The target is the citrate lyase acyl carrier protein from bacteria, possibly a single domain of it: MTIKKPAKCGTLESNDIFLMVTPNEHGIEIDLESSVMQQFGNRIKEVIENKLKDLGINNIKVVAQDKGALDYTIEARVETAIKRGMM

The starting binder is a nanobody (VHH) of 113 residues: QVQLQESGGGLVQPGGSLRLSCAASGTTLEDHWLGWYRQAPGKERELVASILDEDEIVYAESVEGRFTISRDNVKNTLYLQMNSLKPEDTAMYYCRDFQSSSWGQGTQVTVSS

This is the structural model for those sequences.
């Protein structure tokens, strides 16, 4: 399953993550930049990917700019972005 | 292939203005997420502004109120109007089409006091 249209969620402020999502036909693609990239980049990608899979999304492009968001914030932003992309 | 070309950078005094352009070929930018990033020497590249349409625009806090992102679908071109420039805005500026993951080569902006 994928989304029907591009969508966004989040902000570029401290302790948040900004997500832009768009339809994609060749799997889950995550392009992440983060203020904590070296230490937590792999973990942030894992949280995004696992939430997408939990929502049944197998094909999507995600571009993310993280400013130190907590895992549950990331999960909430992903869910909202997907809901907006399904509209 | 998708190509993006930035232009409009230069040397400017603090308080000045510049308008950056990003012309696209090999794709149509309409209905795409588009963005401007910048990278200062020794710093990580950061998203400065993004646009999907007139109601879907986001700015970094550091530039909000001073920079304006816009798009001309007829010219297939993305713009960044930069006002009230500060030395901290000195960086290489890149445009990006998020759909194709394409980057331009960048245009240098230098704000020198």
């Amino acid at each position: 399953m994928t989304i029907k249209k591009p969508a966004k969620c989040g902000t570029l402020e401290s302790n948040d993550i900004f997500l832009m999502v768009t339809p994609n036909e060749h799997g889950i693609e995550i392009d992440l930049e983060s203020s904590v990239m070296q230490q937590f980049g792999n973990r942030i990608k894992e949280v995004i990917e696992n939430k997408l899979k939990d929502l049944g999304i197998n094909n999507i492009k995600v571009v993310a700019q993280d400013k130190g968001a907590l895992d549950y914030t990331i999960e909430a932003r992903v869910e909202t972005a997907i809901k907006r992309g399904m509209m | 292939q998708v190509q993006l070309q930035e232009s409009g950078g230069g040397l400017v005094q603090p308080g000045g203005s510049l308008r950056l352009s990003c012309a696209a070929s090999g794709t149509t930018l309409e209905d795409h997420w588009l963005g401007w990033y910048r990278q200062a020497p020794g710093k990580e590249r950061e998203l400065v502004a993004s646009i999907l349409d007139e109601d879907e625009i986001v700015y970094a806090e550091s530039v909000e109120g001073r920079f304006t992102i816009s798009r001309d679908n007829v010219k297939n071109t993305l713009y960044l109007q930069m006002n009230s420039l500060k030395p901290e805005d000195t960086a290489m500026y890149y445009c990006r089409d998020f759909q194709s993951s394409s980057w331009g080569q960048g245009t240098q902006v230098t704000v020198s006091s």

The site lies mostly on the target's β-strands. It mixes hydrophobic residues, including F18, M20, I30 and V63, with the basic K8, K61 and K67 and the acidic E29, D31 and E33. Numbering runs sequentially along each chain and follows no antibody scheme.

Nothing here is measured: the structures and all effects on binding are a model's predictions. Each candidate is compared with the baseline, the best design so far. The first baseline is the starting binder, which the model cannot place reliably on the target.

## Candidate 1: S101W

S101W, in the binder's CDR3 loop, leaves predicted affinity about the same. Neither version has a dependable placement, so there are no contacts to interpret, and the baseline stands.

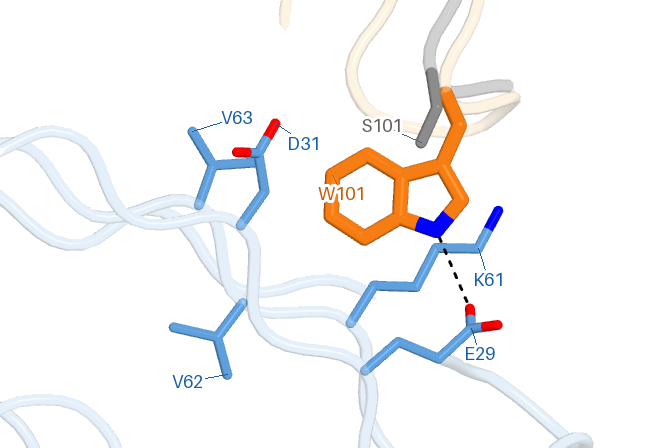
S101W is shown with the old side chain in gray, the new one in orange, and target E29, D31, K61, V62 and V63 in blue. These views use one predicted model apiece and draw its polar contacts as dashes; the description keeps to bonds found in a majority of the models.

## Candidate 2: R96K

R96K, also in CDR3, makes little difference to predicted binding. One positive side chain replaces another, the binder's position remains uncertain, and the change is dropped.

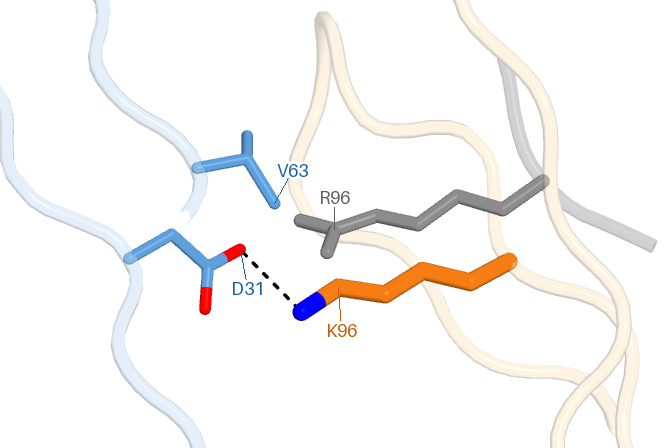
R96K is shown with target D31 and V63.

## Candidate 3: V58D

V58D, in CDR2, is predicted to improve binding. The binder now takes up a defined position, with D58 forming a salt bridge to target K8 and resting against target K8 and F18. Valine cannot offer that charge pairing, which probably helps locate the loop. D58 enters the baseline.

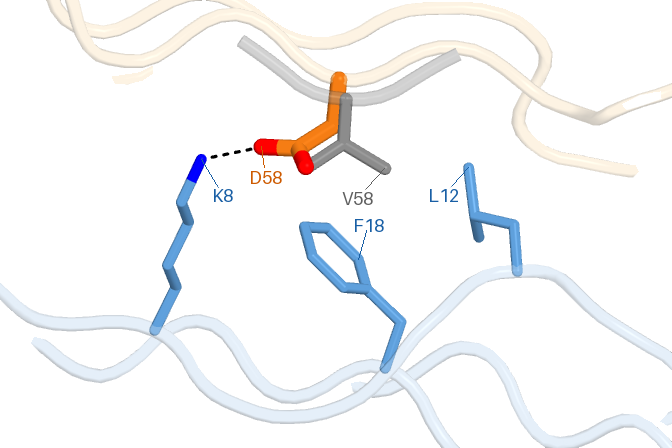
V58D is shown with target K8, L12 and F18.

## Candidate 4: S101W

On the new baseline, S101W leaves predicted affinity essentially level. Serine hydrogen-bonds to target K61, whereas tryptophan lies against target D31, K61 and V63. The backbone of binder F98 also loses its hydrogen bond to target K61, so the added surface may only offset the lost polar contacts. S101 stays.

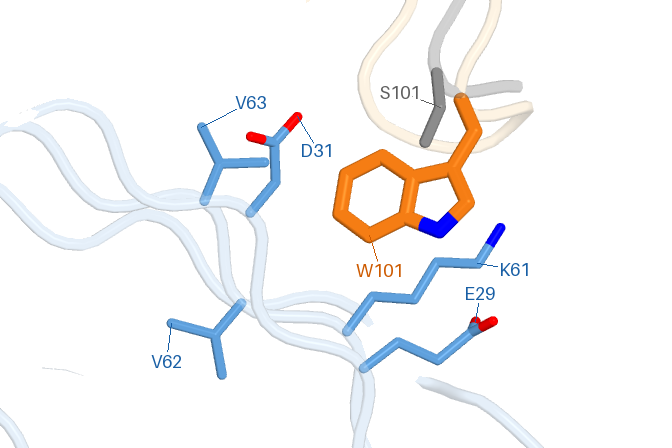
S101W is shown with target E29, D31, K61, V62 and V63.

## Candidate 5: F98L

Predicted binding holds steady with F98L, in CDR3. Leucine covers target M20 and V63 as phenylalanine does, suggesting that this patch does not require an aromatic ring. The backbone hydrogen bond to target K61 goes, while binder E56 gains contact with target K8. The change is not kept.

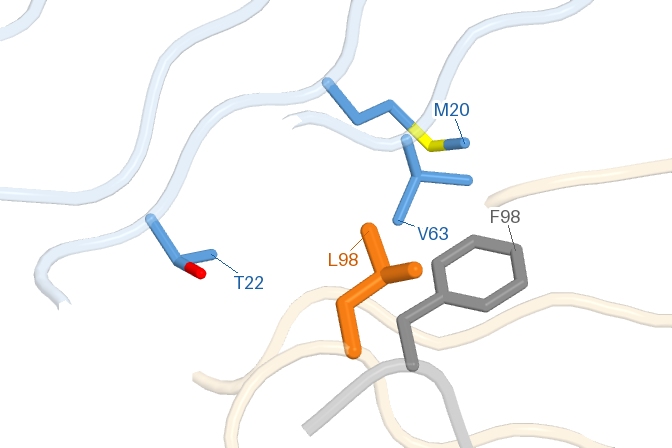
F98L is shown with target M20, T22 and V63.

## Candidate 6: F98R

F98R has no appreciable effect on predicted affinity. Arginine leaves target M20, keeps the contacts with target V63 and K61, and adds salt bridges to target D31 and E33 and hydrogen bonds to the target backbone at D31 and A64. The binder also sits differently, so these bonds belong to another arrangement and cannot simply be added to the old one. F98 stays.

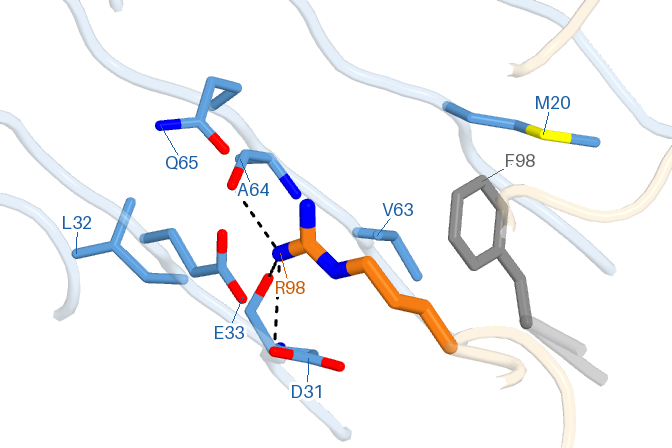
F98R is shown with target residues including M20, D31, E33, V63 and A64.

## Candidate 7: D58Y

Predicted affinity falls sharply with D58Y. The aspartate's salt bridge to target K8 is gone, and the model can no longer settle the binder on the site. An aromatic ring might seem a good partner for target F18, but it apparently cannot replace the charge. D58 is retained.

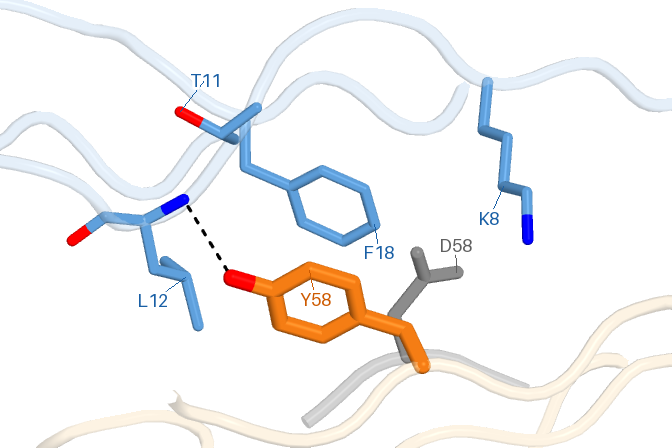
D58Y is shown with target K8, T11, L12 and F18.

## Candidate 8: W33D

W33D, in CDR1, is predicted to impair binding severely. Tryptophan lies across target P6, A7, K8 and M20, whereas the aspartate version has no reliable placement. Despite the nearby lysine, much of this patch is nonpolar, and burying a charge there may be costly. The change is discarded.

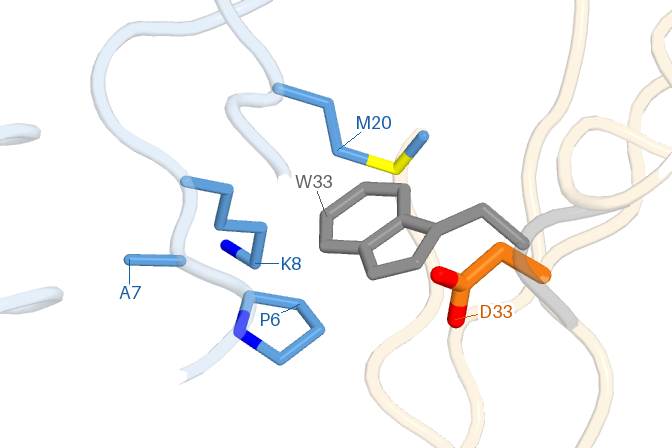
W33D is shown with target P6, A7, K8 and M20.

## Candidate 9: F98V

With F98V, predicted affinity rises. Valine sits against target K61 and V63, giving up phenylalanine's contact with target M20 and its backbone hydrogen bond. Binder R96 now reaches target V63 too, so the compact side chain may let CDR3 fit the strands more closely. V98 joins D58 in the baseline.

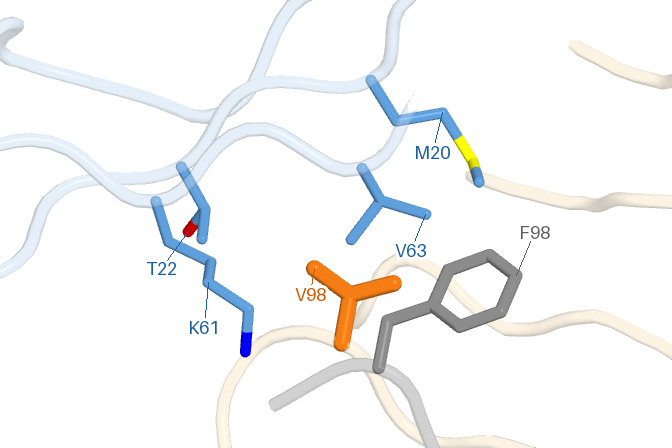
F98V is shown with target M20, T22, K61 and V63.

## Candidate 10: D58I

D58I causes a large fall in predicted affinity. Isoleucine still meets target F18 but loses target K8, and binder E61 loses contact with target E13. Valine, tyrosine and isoleucine all fare worse than aspartate here, which points to the salt bridge as the important feature. The baseline keeps D58.

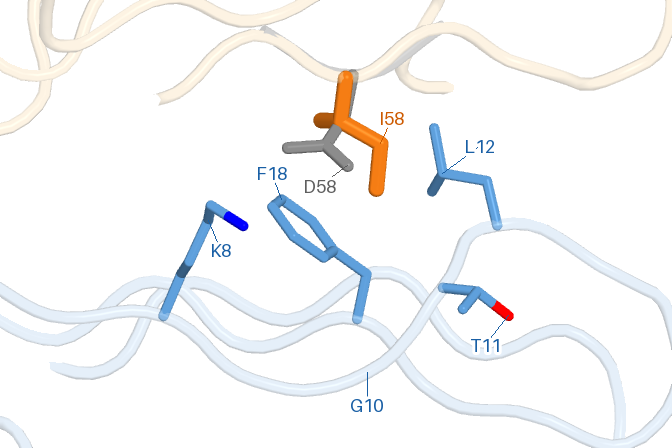
D58I is shown with target K8, G10, T11, L12 and F18.

## Candidate 11: S101W

S101W, made on the baseline containing V98, is predicted to improve binding. In place of serine's hydrogen bond to target K61, tryptophan spreads over target E29, I30, D31, K61 and V63. Binder W33 gains hydrogen bonds to the target backbone at A7 and V21, and binder Q99 bonds to target T22, although binder R96 leaves target V63.

Only F98V separates this design from candidate 4, so the value of the tryptophan evidently depends on position 98. A neutral change can be worth revisiting once its surroundings differ. W101 is carried forward.

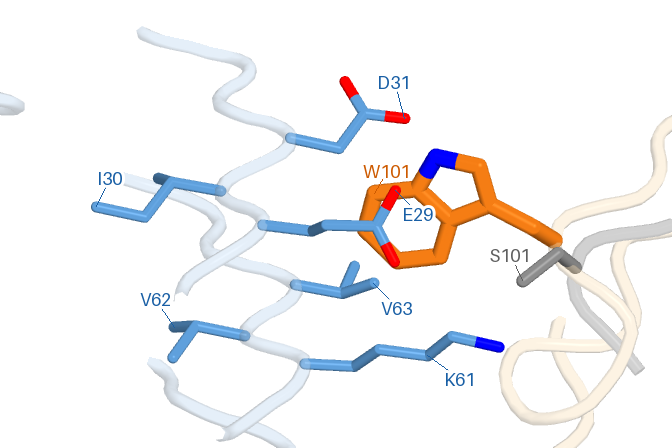
S101W is shown with target E29, I30, D31, K61, V62 and V63.

## Candidate 12: I57V

I57V, in CDR2, leaves predicted binding much as it is. Either side chain only grazes target K8, so removing a methyl group probably alters little at the interface. I57 stays.

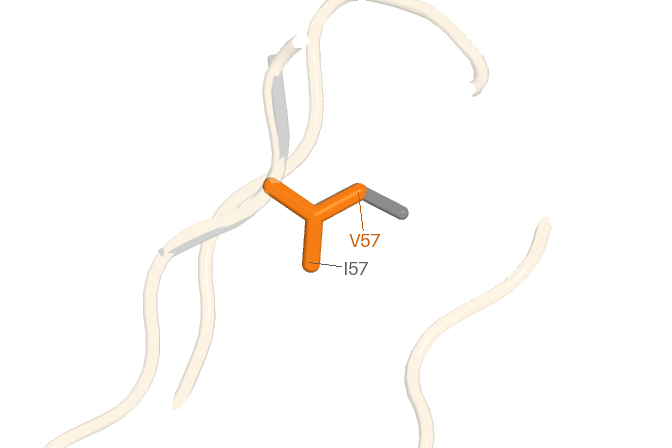
I57V is shown with no target residue close enough to be drawn.

## Candidate 13: W33G

Predicted affinity rises with W33G. Tryptophan's backbone-directed hydrogen bonds and its contacts with target A7 and K8 disappear, and glycine merely brushes target M20. Meanwhile, binder L52 comes against target A7 and K8, and binder S50 meets target F18.

There are other losses: binder R45 no longer rests on target E33, binder E56 loses a salt bridge to target K8, and binder D58 fits less snugly against that lysine. Removing the bulky ring plausibly lets CDR2 settle in a way that outweighs them. G33 becomes part of the baseline.

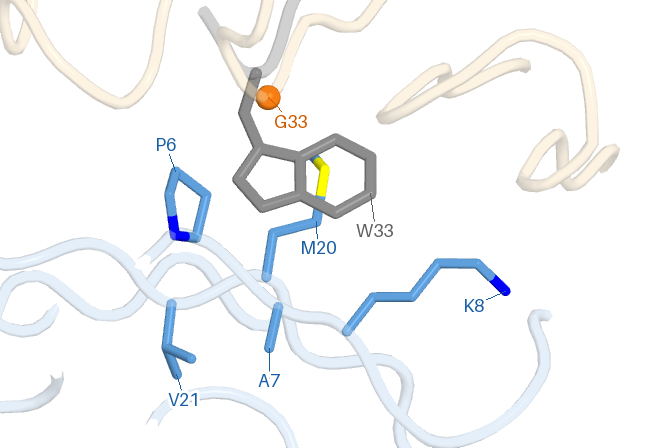
W33G is shown with target P6, A7, K8, M20 and V21.

## Candidate 14: L52N

L52N, in CDR2, is predicted to impair binding greatly. Leucine nestles against target P6, A7 and K8, but with asparagine the binder's position becomes uncertain. The two side chains are similar in size, so the loss of hydrophobic character is the likely cause. L52 is retained.

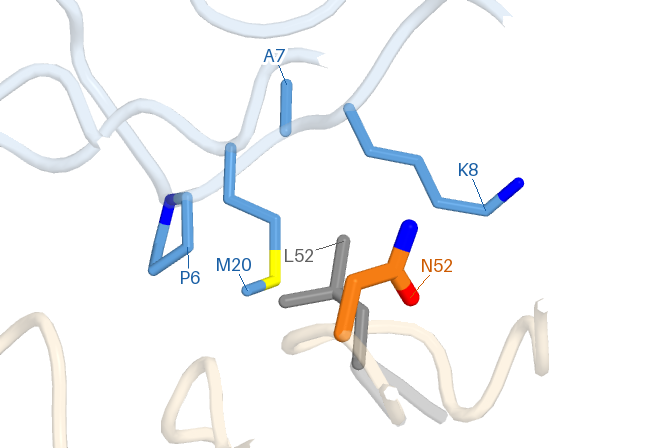
L52N, laid onto the baseline's pose, is shown with target P6, A7, K8 and M20.

## Candidate 15: V98Y

With V98Y, predicted affinity falls. Tyrosine keeps valine's contacts with target M20 and V63 but loses target T22. Elsewhere, binder W101 leaves target I30, binder S50 leaves target M20, and binder L52 trades target K8 for M20. The larger ring seems to disturb the fit of both CDR2 and CDR3, and V98 stays.

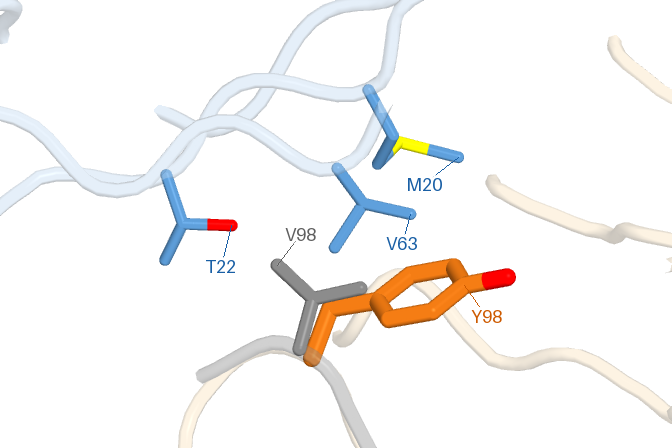
V98Y is shown with target M20, T22 and V63.

## Candidate 16: G33K

G33K brings a steep fall in predicted affinity. Glycine makes only glancing contact with target M20, and the lysine version cannot be placed with confidence. Size alone is an unlikely explanation, since tryptophan is accommodated in earlier baselines. Together with W33D, this suggests that the position tolerates neither charge. G33 remains.

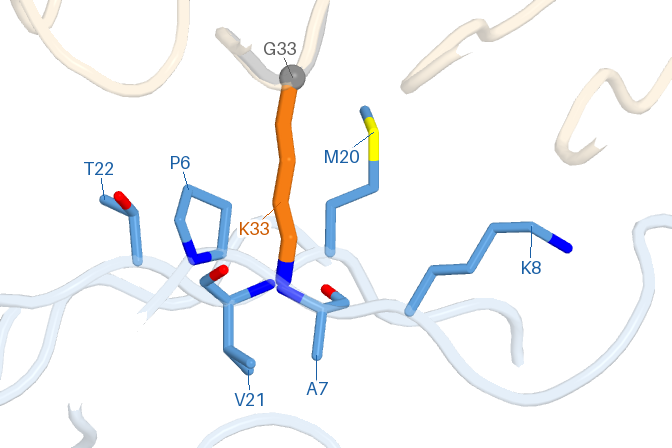
G33K, laid onto the baseline's pose, is shown with target P6, A7, K8, M20, V21 and T22.

## Candidate 17: W101F

W101F is predicted to impair binding substantially. Phenylalanine keeps tryptophan's contacts with target E29, D31, K61, V62 and V63 but misses target I30. Target E33 also loses its contact with binder Y37 and its salt bridge with binder R45, and binder V98 parts from target T22. The larger indole ring may hold the binder in a position that supports these other contacts. W101 stays.

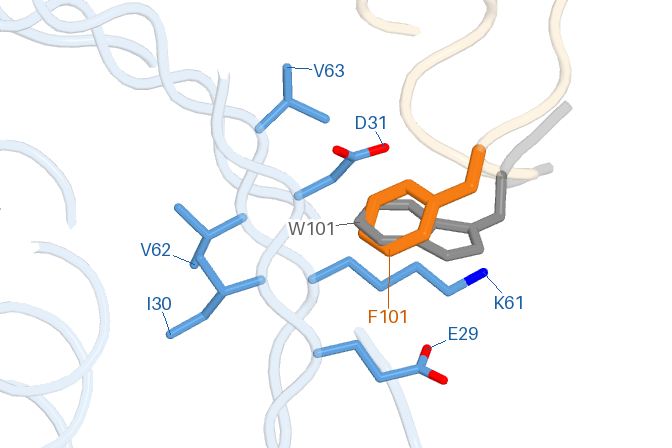
W101F is shown with target E29, I30, D31, K61, V62 and V63.

## The final design

The best design overall is candidate 13, which carries W33G, V58D, F98V and S101W: QVQLQESGGGLVQPGGSLRLSCAASGTTLEDHGLGWYRQAPGKERELVASILDEDEIDYAESVEGRFTISRDNVKNTLYLQMNSLKPEDTAMYYCRDVQSWSWGQGTQVTVSS

Its predicted binding is far better than that of the starting binder, and its interface is modelled with confidence.

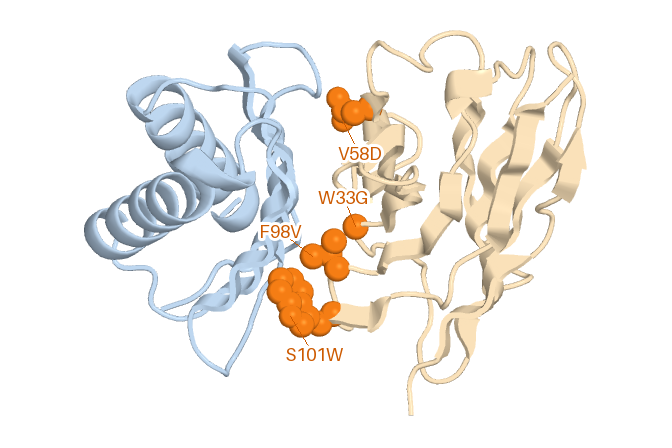
The whole final complex is shown with the target in pale blue, the binder in pale orange, and side chains that differ from the start as orange spheres.

## What this target wants from a binder

In CDR2, the predictions favor aspartate at binder position 58 to pair with target K8, and hydrophobic leucine at 52 against target P6, A7 and K8. In CDR3, they favor compact valine at 98 on target M20, T22 and V63, combined with tryptophan at 101 spanning the target strands E29 to D31 and K61 to V63. At binder position 33, glycine does best among the residues tried, probably by leaving room for CDR2.

The modelled interface also includes salt bridges from binder R45, E46 and R96 to target E33, K67 and D31, respectively, and binder L47 lies against target L12, F18 and Q65. No candidate establishes how much these contribute.

The predictions argue against a charge at binder position 33, a polar replacement such as asparagine at 52, a hydrophobic or aromatic residue at 58, a bulky ring at 98, and a smaller ring at 101.